Redesigning a nanobody against a YezG family immunity protein

The target is a YezG family immunity protein from Eubacteriales, and the sequence used may be only one domain of it. The binder is a nanobody of 117 residues. Both chains are numbered sequentially from their first residue, so the nanobody's numbers do not follow an antibody scheme.

Target sequence: MMNDKIYQLIFDAVSDFLPEEWTDLIVYLEHGEEAYSYCFYVKTHGKYIKCFDLNIPEEKLLAAFARIEKKVSTERNKLDKCWSNMTMIIDGNGNMKTDFDYTDLSRGNYHYKKAWKKKYLV

Starting nanobody sequence: QVQLVESGGGLVQSGDSLRLSCTASGRPLSDLRMGWYRQAPGKRRELVADISVSGTTNYADSVKGRFTISRDNTKDTVYLQMNSLKPEDTAVYYCNAFLRSDSTHYWGKGTQVTVSS

Backbone model:
């Protein structure tokens, strides 16, 4: 499917931003035709915090996401069937799994993001 | 949620200047981090310049000293002033907006800049 090294690249790009104590990392990668949306949520002290709320300079987060997007777009373009969303889930024991979604988001993603949050930020 | 329309591209000679404009709608420009990217044939889209909500600018090394990004929030427009153009600057130039509240990059459809020697 996608090159297995991409998942390590994603984790390495965001790991320096994680608080010292965390239990879950949920990475949200969405690709559309004219927009993309990347973020992650980290569960710390029982609550999920969005990456943009971790007191990290915005430019550092955006630079990391740009490095991820460059590699992810290359790997995604090699696929016969292109996902619109990838969710990467890492627990505190280091177990990792990925979910791919092929929902057509070309007409908007508001309801998709709302449903995604209910499904994953538990 | 954000729509972007670029203009100002064209065919020019090496050494000429050109100014690109990008008008944003759907959100006030003051909410947006804005940027210009370019993509030459067979190459990956690359950042040329961006400007933060507060006005802090960044440039790719290849354009420093020649290109200037600016924003006019009252006109919802961001500009790229391109001086001393070179054939290597030939590309489709794309406007980009980043909206922090939805964590999304929005792209315009691009405007062609061609620099002949």
């Amino acid at each position: 499917m996608m090159n297995d090294k991409i998942y390590q690249l994603i984790f390495d790009a965001v790991s320096d931003f994680l608080p010292e104590e965390w239990t879950d990392l949920i990475v949200y990668l969405e690709h559309g035709e004219e927009a993309y949306s990347y973020c992650f949520y980290v569960k710390t002290h029982g609550k999920y915090i969005k990456c943009f709320d971790l007191n990290i300079p915005e430019e550092k987060l955006l630079a990391a996401f740009a490095r991820i997007e460059k590699k992810v777009s290359t790997e995604r373009n090699k696929l016969d069937k292109c996902w619109s969303n990838m969710t990467m889930i890492i627990d505190g024991n280091g177990n990792m799994k990925t979910d791919f979604d092929y929902t057509d988001l070309s007409r908007g993603n508001y309801h998709y993001k709302k449903a995604w949050k209910k499904k994953y930020l538990v | 949620q954000v729509q972007l329309v670029e203009s100002g591209g064209g065919l020019v000679q090496s050494g000429d200047s050109l100014r690109l404009s990008c008008t944003a709608s759907g959100r006030p420009l003051s909410d947006l981090r804005m940027g210009w990217y370019r993509q030459a044939p067979g190459k990956r889209r690359e950042l040329v310049a961006d400007i933060s909500v507060s006005g802090t600018t960044n440039y790719a090394d290849s354009v420093k000293g020649r290109f200037t990004i600016s924003r006019d929030n009252t006109k919802d427009t961001v500009y790229l002033q391109m001086n001393s153009l070179k054939p290597e600057d030939t590309a489709v130039y794309y406007c980009n907006a980043f909206l922090r509240s939805d964590s999304t990059h929005y792209w315009g459809k691009g405007t062609q800049v061609t620099v002949s020697s």

The binding changes described here are a computational model's predictions, not observations, and the structures are computed as well. Each trial was made on the parent sequence, meaning the best design up to that point, and was compared with it.

The modelled site on the target combines helices, strands and loops. One helix offers the acidic E58 and the greasy L62, and K70 and K113 lie on helices too. The strands bring Y36, S37, Y38 and K50, while E34, A35 and F52 sit in loops. In the starting model, the nanobody's R33, in CDR1, formed a salt bridge with E58. Most other contacts came from CDR3. F98 packed against F52, E58 and L62, R100 paired with E58 and lay on F52, and residues 102 to 106 ran along the stretch from A35 to Y38. Framework residues R44, W107 and K109 added contacts at the edges.

Trial 1 made a single edit in CDR3, S103->L. The predicted effect was negative, and the parent sequence was kept. S103 had made backbone hydrogen bonds to S37 and Y38 and another hydrogen bond to the target's K50. L103 kept only the one to S37, and packed on C39 and F52 instead. A likely reason is that leucine, being nonpolar, could not replace the hydrogen bond to K50. Elsewhere, R100 lost its hydrogen bond to the backbone of F52, although R45 gained a salt bridge with E69.

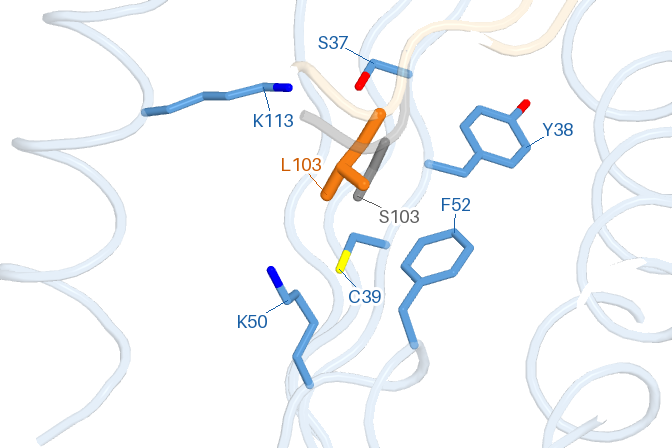
S103->L beside the target's S37, Y38, K50 and F52, with the old side chain in gray, the new one in orange and the target's residues in blue. Each close-up shows one of several predicted models, with close polar atoms joined by dashes; a bond that most other predictions lack is treated as absent in the text.

Trial 2 combined three CDR3 edits, F98->M, S103->V and H105->K. The predicted effect was strongly negative, so none was carried forward. The model could not place this variant reliably, which leaves only the lost contacts to reason from. F98 had packed on F52, E58 and L62, S103 had bonded to S37, Y38 and K50, and H105 had paired backbone to backbone with Y36 while packing on its ring. Methionine has no aromatic ring to set against F52, which may have contributed, but the three edits cannot be separated.

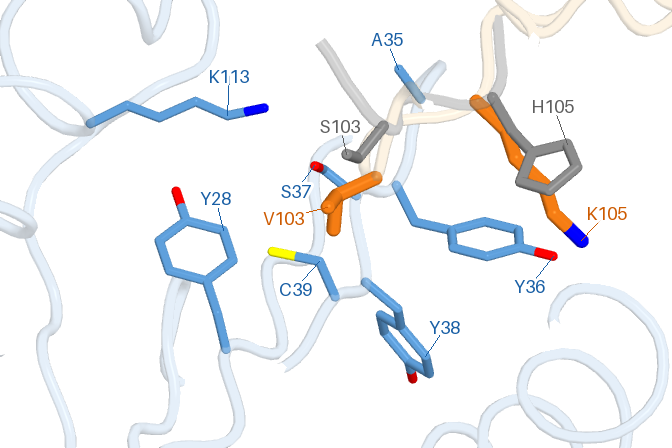
S103->V and H105->K, laid onto the earlier design's pose, near the target's Y36, S37, Y38 and C39.

Trial 3 brought together R33->L in CDR1 with R100->N and D102->Y in CDR3. Its predicted effect was strongly negative, and the parent sequence stayed as it was. Both arginines had formed salt bridges with the target's E58, and R100 had also packed on F52 and hydrogen-bonded to its backbone. D102 had used its own backbone to reach S37 and K113. Neither leucine nor asparagine carries a positive charge, so E58 probably lost both of its partners. No dependable position was predicted for the new side chains, and the share of D102->Y is unknown.

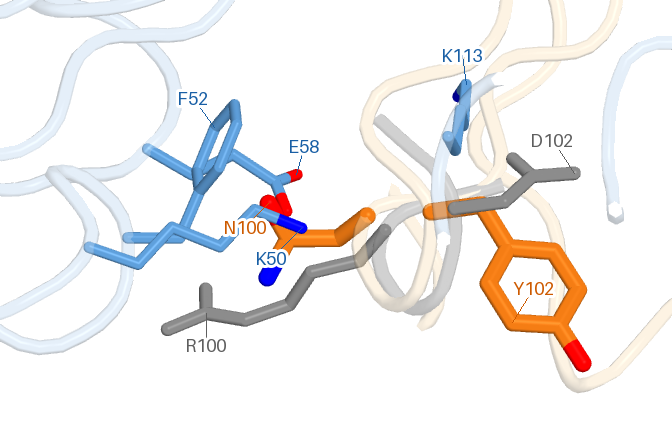
R100->N and D102->Y, laid onto the earlier design's pose, near the target's K50, F52, E58 and K113.

Trial 4 changed three CDR3 positions, F98->P, S101->L and T104->G. Again the predicted effect was strongly negative, and the edits were dropped. In the parent sequence F98 filled the space between F52, E58 and L62, T104 hydrogen-bonded to S37 and packed on it, and S101 made only a marginal contact with K50. Proline is smaller than phenylalanine and has no aromatic ring, and glycine has no side chain with which to cover S37, so lost packing is a reasonable inference. The variant's own contacts could not be modelled with confidence.

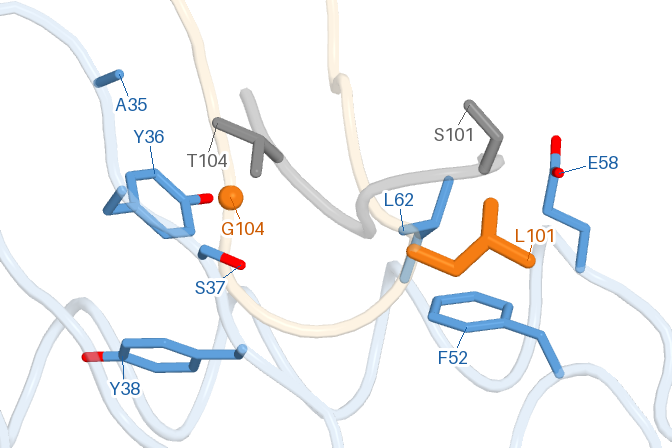
S101->L and T104->G, laid onto the earlier design's pose, near the target's S37, Y38, F52 and E58.

Trial 5 joined R33->E in CDR1 to T104->I and Y106->F in CDR3. The predicted effect was strongly negative, and nothing was kept. R33 had paired with the target's E58, T104 had bonded to S37, and Y106 had packed on A35. The edit at 33 replaced a positive charge with a negative one next to an acidic residue, where repulsion would be expected. That may account for much of the loss, but the trial does not show how the other two edits would fare alone, and the variant had no trustworthy pose.

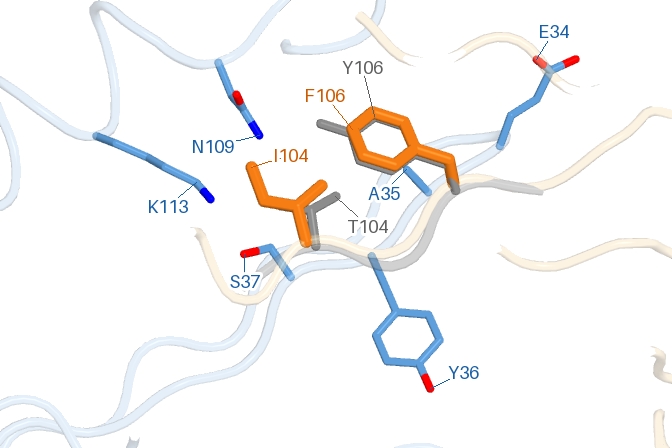
T104->I and Y106->F, laid onto the earlier design's pose, near the target's E34, A35, Y36 and S37.

Trial 6 tested F98->L, H105->I and Y106->V, all in CDR3. The predicted effect was strongly negative, and the parent sequence was unchanged. All three replacements are aliphatic, while the originals all had rings: F98 against F52, E58 and L62, H105 against Y36, and Y106 against A35. Loss of aromatic surface is a plausible cause. Even so, the trial cannot say which position mattered most, since the new contacts were not predicted reliably.

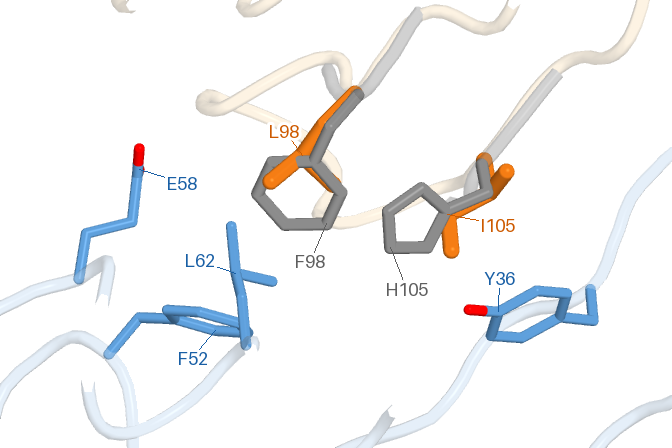
F98->L and H105->I, laid onto the earlier design's pose, near the target's Y36, F52, E58 and L62.

Trial 7 altered three neighbours in CDR3, S101->T, D102->G and T104->Q. This too had a strongly negative predicted effect and was not carried forward. S101 had touched K50 only lightly, D102 had made backbone hydrogen bonds to S37 and K113, and T104 had bonded to and packed on S37. Glycine allows a loop more freedom, which may have loosened the backbone contacts at 102. With no settled pose for the variant, that remains a guess.

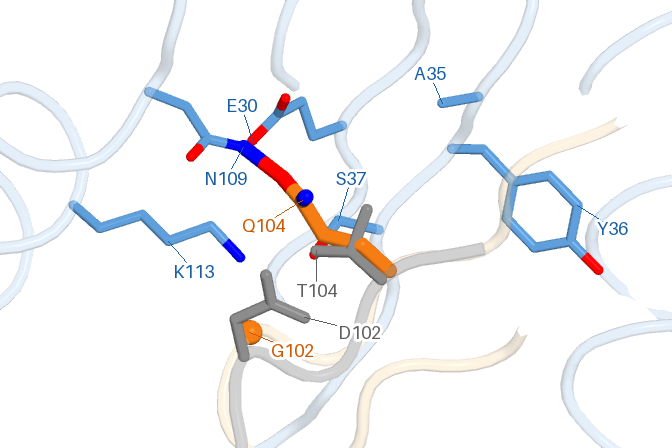
D102->G and T104->Q near the target's E30, A35, S37 and K113.

Trial 8 placed tyrosine at three positions, R33->Y in CDR1 and F98->Y and S103->Y in CDR3. The predicted effect was strongly negative, and the parent sequence was retained. Tyrosine cannot supply the positive charge that R33 offered E58. At 98 it adds a polar hydroxyl where phenylalanine had packed on F52 and L62, and at 103 it puts a large ring where a small serine had bonded to S37, Y38 and K50. The lost charge is the simplest explanation, but the model gave no firm contacts and the edits were not tested separately.

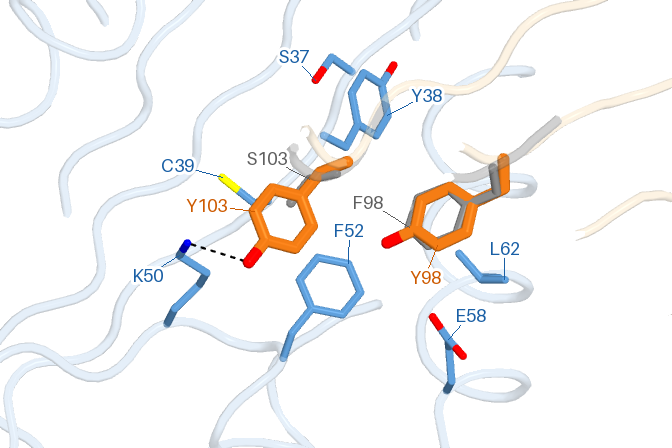
F98->Y and S103->Y near the target's S37, K50, F52 and L62.

Trial 9 kept F98->Y but paired it with R33->Q and S103->G. The predicted effect was once more strongly negative, and the edits were set aside. Glutamine is polar but uncharged, so it could not restore the salt bridge from R33 to E58. Glycine, without a side chain, could not offer K50 the hydrogen bond that serine had made. Because F98->Y appeared in both this trial and the last, always in company, its own effect is still unresolved, and this variant also lacked a reliable pose.

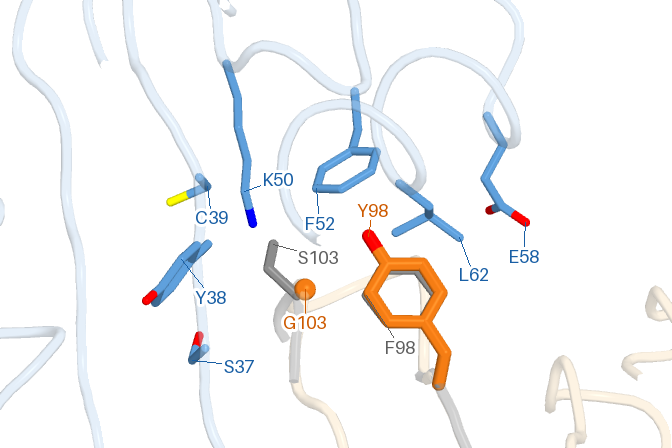
F98->Y and S103->G, laid onto the earlier design's pose, near the target's S37, K50, F52 and L62.

Trial 10 changed R100->I, S101->Q and S103->Q in CDR3. Its predicted effect was strongly negative, and the parent sequence carried on. R100 had done several jobs, packing on F52, hydrogen-bonding to its backbone and pairing with E58. Isoleucine can pack, but it has neither the charge nor the polar group for the other two, which probably hurt. Glutamine at 103 is polar like serine but longer, and its contacts, like the rest of the variant's, could not be predicted with confidence.

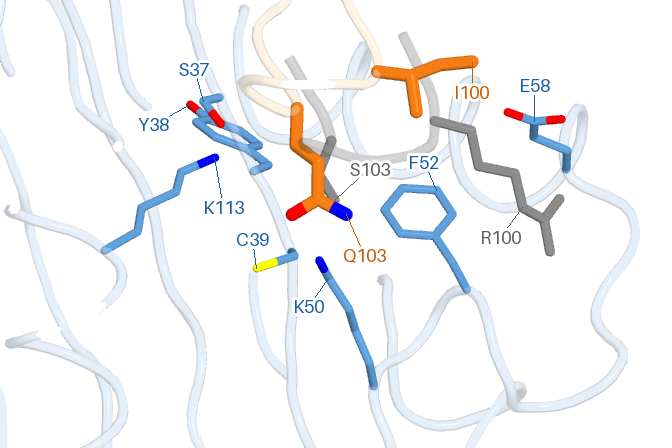
R100->I and S103->Q near the target's S37, K50, F52 and E58.

Trial 11 made one CDR3 edit, T104->R. The predicted effect was negative, and the edit was not kept. The arginine did find an acidic partner, forming a salt bridge with the target's E30 while still packing on S37. In exchange, T104's hydrogen bond to S37 disappeared, and at the edge of the site W107 and K109 both lost their contacts with E34. The new charge pair apparently did not repay those losses.

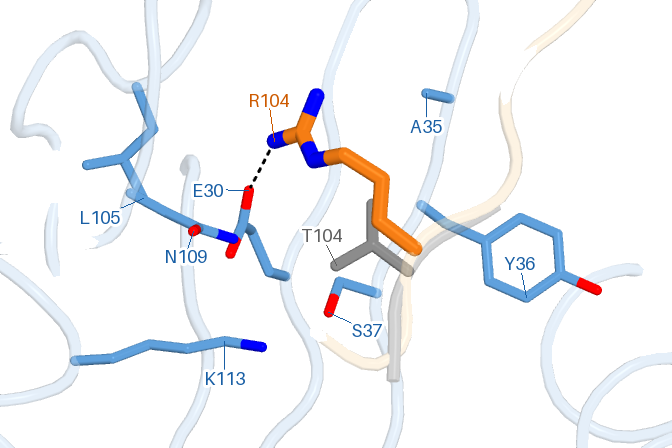
T104->R near the target's E30, A35, Y36 and S37.

Trial 12 also made one CDR3 edit, H105->V. The predicted effect was strongly positive, and V105 became part of the parent sequence. The contacts barely explain it: histidine and valine both paired backbone to backbone with the target's Y36 and both packed on it. Valine is smaller and nonpolar, which may suit the face of Y36 better, but the listed contacts do not prove this.

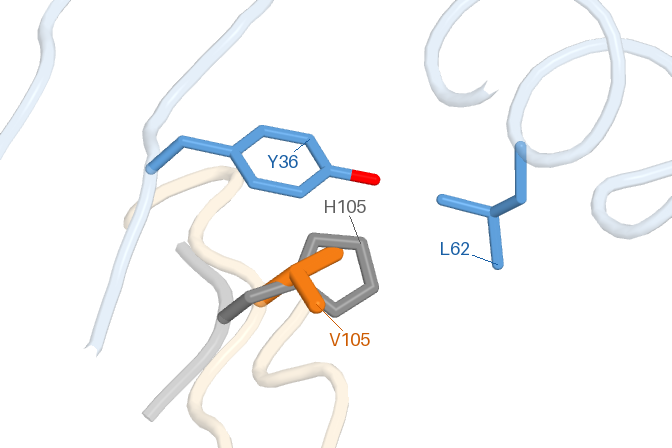
H105->V near the target's Y36 and L62.

Trial 13 combined M34->I in CDR1 with S103->L and Y106->W in CDR3. The predicted effect was positive, and all three edits were carried forward. L103 kept its backbone hydrogen bond to S37, gave up the bonds to Y38 and K50, and packed on C39 and F52. W106 still packed on A35, and position 34 had no steady contact with the target before or after. Y37 gained packing on A63 and A66, while T104 lost its contacts with S37. More nonpolar packing may have outweighed the lost hydrogen bonds. S103->L alone had been negative in the original background, so the gain cannot be credited to it.

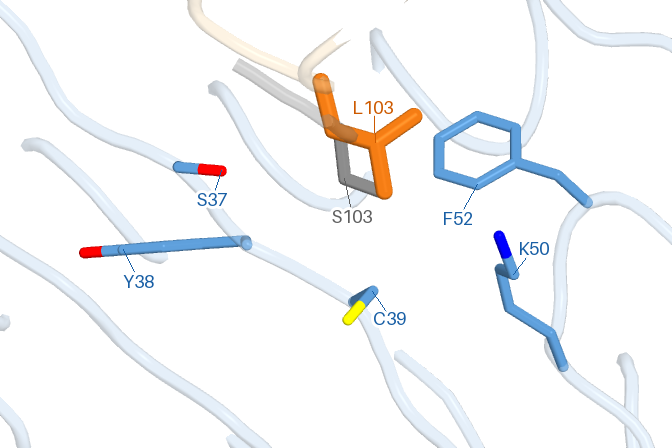
S103->L near the target's S37, C39, K50 and F52.

Trial 14 edited all three CDRs, with L29->F in CDR1, N58->S in CDR2 and T104->R in CDR3. The predicted effect was positive, and the three edits joined the parent sequence. By now T104 was making only slight contact with A35, Y36 and S37, so there was less to lose than in trial 11. R104 formed a salt bridge with E30 and packed on A35, and R33 gained a second salt bridge, with E59. These added charge pairs may have helped, despite the loss of D102's backbone bonds to S37 and K113. S58 packed on E59 as N58 had, and position 29 touched nothing steadily, so the trial does not isolate any one edit.

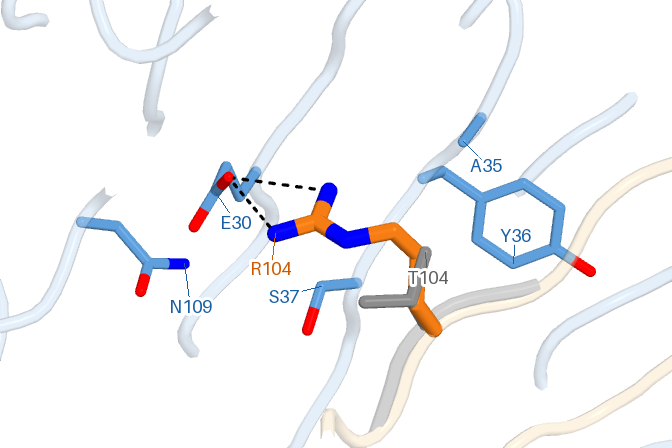
T104->R near the target's E30, A35, Y36 and S37.

Trial 15 made the single CDR1 edit R33->D. The predicted effect was strongly negative, and R33 was kept. In the parent sequence this arginine packed on E58 and formed salt bridges with both E58 and E59. Aspartate would put a negative charge beside two others, so repulsion is the likely cause. The model found no reliable placement for the variant, but here the loss belongs to one edit.

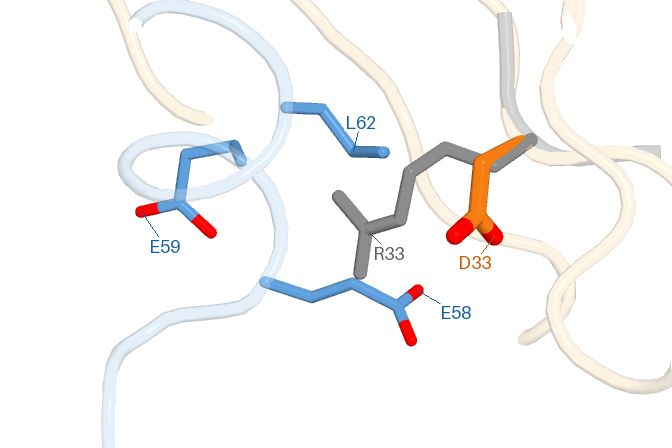
R33->D, laid onto the earlier design's pose, near the target's E58, E59 and L62.

Trial 16 made the single CDR2 edit D50->S. The predicted effect was close to neutral, and the parent sequence was not changed. D50 packed on the target's E59 even though both are negatively charged. Serine removed that clash of charges but made only slight contact, and R33 lost its salt bridge with E59. Gain and loss may have roughly cancelled.

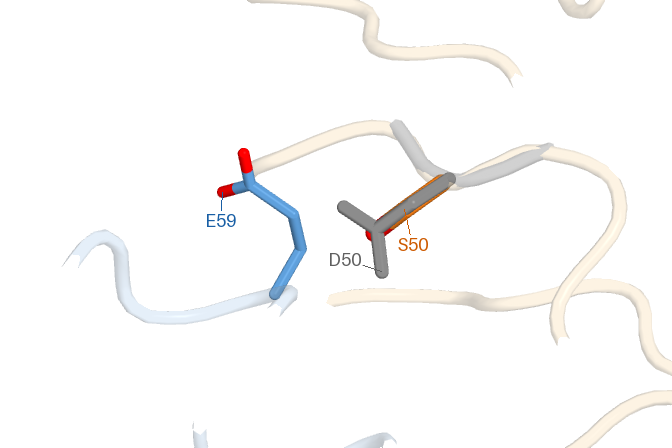
D50->S near the target's E59.

Trial 17 combined S58->N in CDR2 with L103->A and V105->H in CDR3, so positions 58 and 105 returned to their starting residues. The predicted effect was strongly negative, and the edits were rejected. N58 still packed on E59, and H105 still paired with Y36. A103 kept its backbone bond to S37 but no longer packed on F52, and R100 lost its packing there too. Alanine's smaller side chain probably explains part of this. The result at 105 agrees with trial 12, though it is not separate proof.

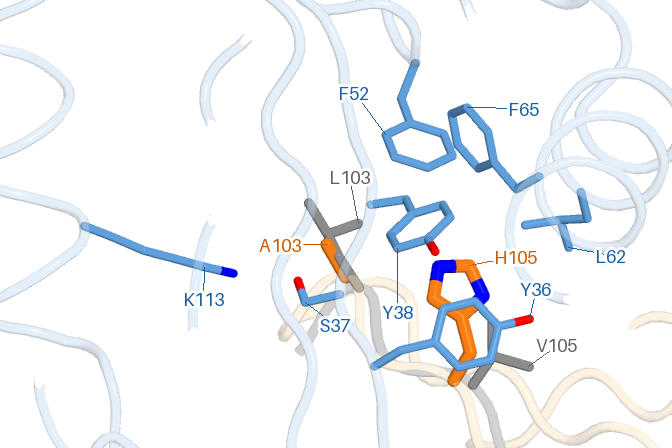
L103->A and V105->H near the target's Y36, S37, F52 and L62.

Trial 18 joined S58->T in CDR2 to F98->W and R104->Y in CDR3. The predicted effect was strongly negative, and the parent sequence stood. R104 had paired with the target's E30, and tyrosine has no positive charge to do the same. F98 had packed on F52, E58 and L62, where the larger tryptophan may not fit. The variant's pose was uncertain, so the blame cannot be divided.

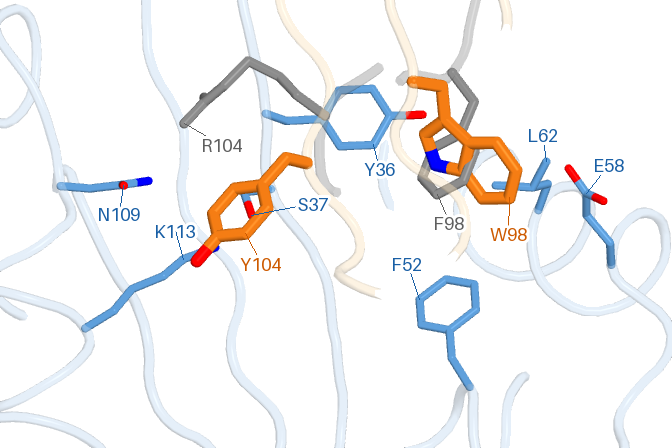
F98->W and R104->Y near the target's S37, F52, E58 and L62.

The best design overall was therefore the one from trial 14. It differs from the start by L29->F, M34->I, N58->S, S103->L, T104->R, H105->V and Y106->W, and its predicted improvement over the start is large.

Final nanobody sequence: QVQLVESGGGLVQSGDSLRLSCTASGRPFSDLRIGWYRQAPGKRRELVADISVSGTTSYADSVKGRFTISRDNTKDTVYLQMNSLKPEDTAVYYCNAFLRSDLRVWWGKGTQVTVSS

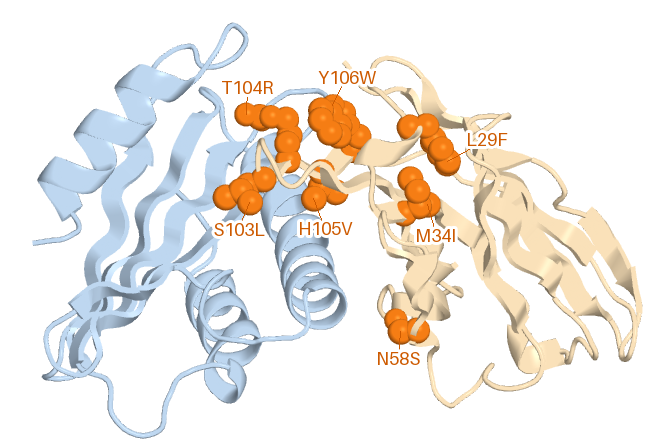
The whole final complex, with the target in pale blue, the binder in pale orange and the side chains that differ from the start shown as orange spheres.

What the predictions favor for this target is a positive charge facing its acidic helix, with nonpolar side chains beside it. Position 33 is the clearest case: arginine meets E58 and E59, aspartate alone was strongly unfavorable, and every other replacement sat in a trial that fared badly. R100 seems to share this role, pairing with E58 and packing on F52, although it was only ever changed in company. Position 98 appears to want phenylalanine against F52 and L62, since no trial that replaced it did well, but none tested it alone.

Along the strand, position 105 favors valine against Y36, the best supported gain of all. Leucine at 103 and arginine at 104 depend on context: each was negative alone in the starting sequence, yet each belonged to a favorable combination later. There, leucine packs on F52 and arginine answers E30. Tryptophan at 106 packs on A35, but its own contribution is unknown. In CDR2, a small serine at 58 sits acceptably on E59, and position 50 tolerates aspartate or serine about equally. The framework contacts of Y37 with A63 and A66, and of R45 with E69, look useful but were never tested by an edit.

What to avoid, above all, is negative charge at 33. It also seems wise not to give up the arginine at 100 or the aromatic ring at 98, and to retest single edits whenever the surrounding sequence has changed.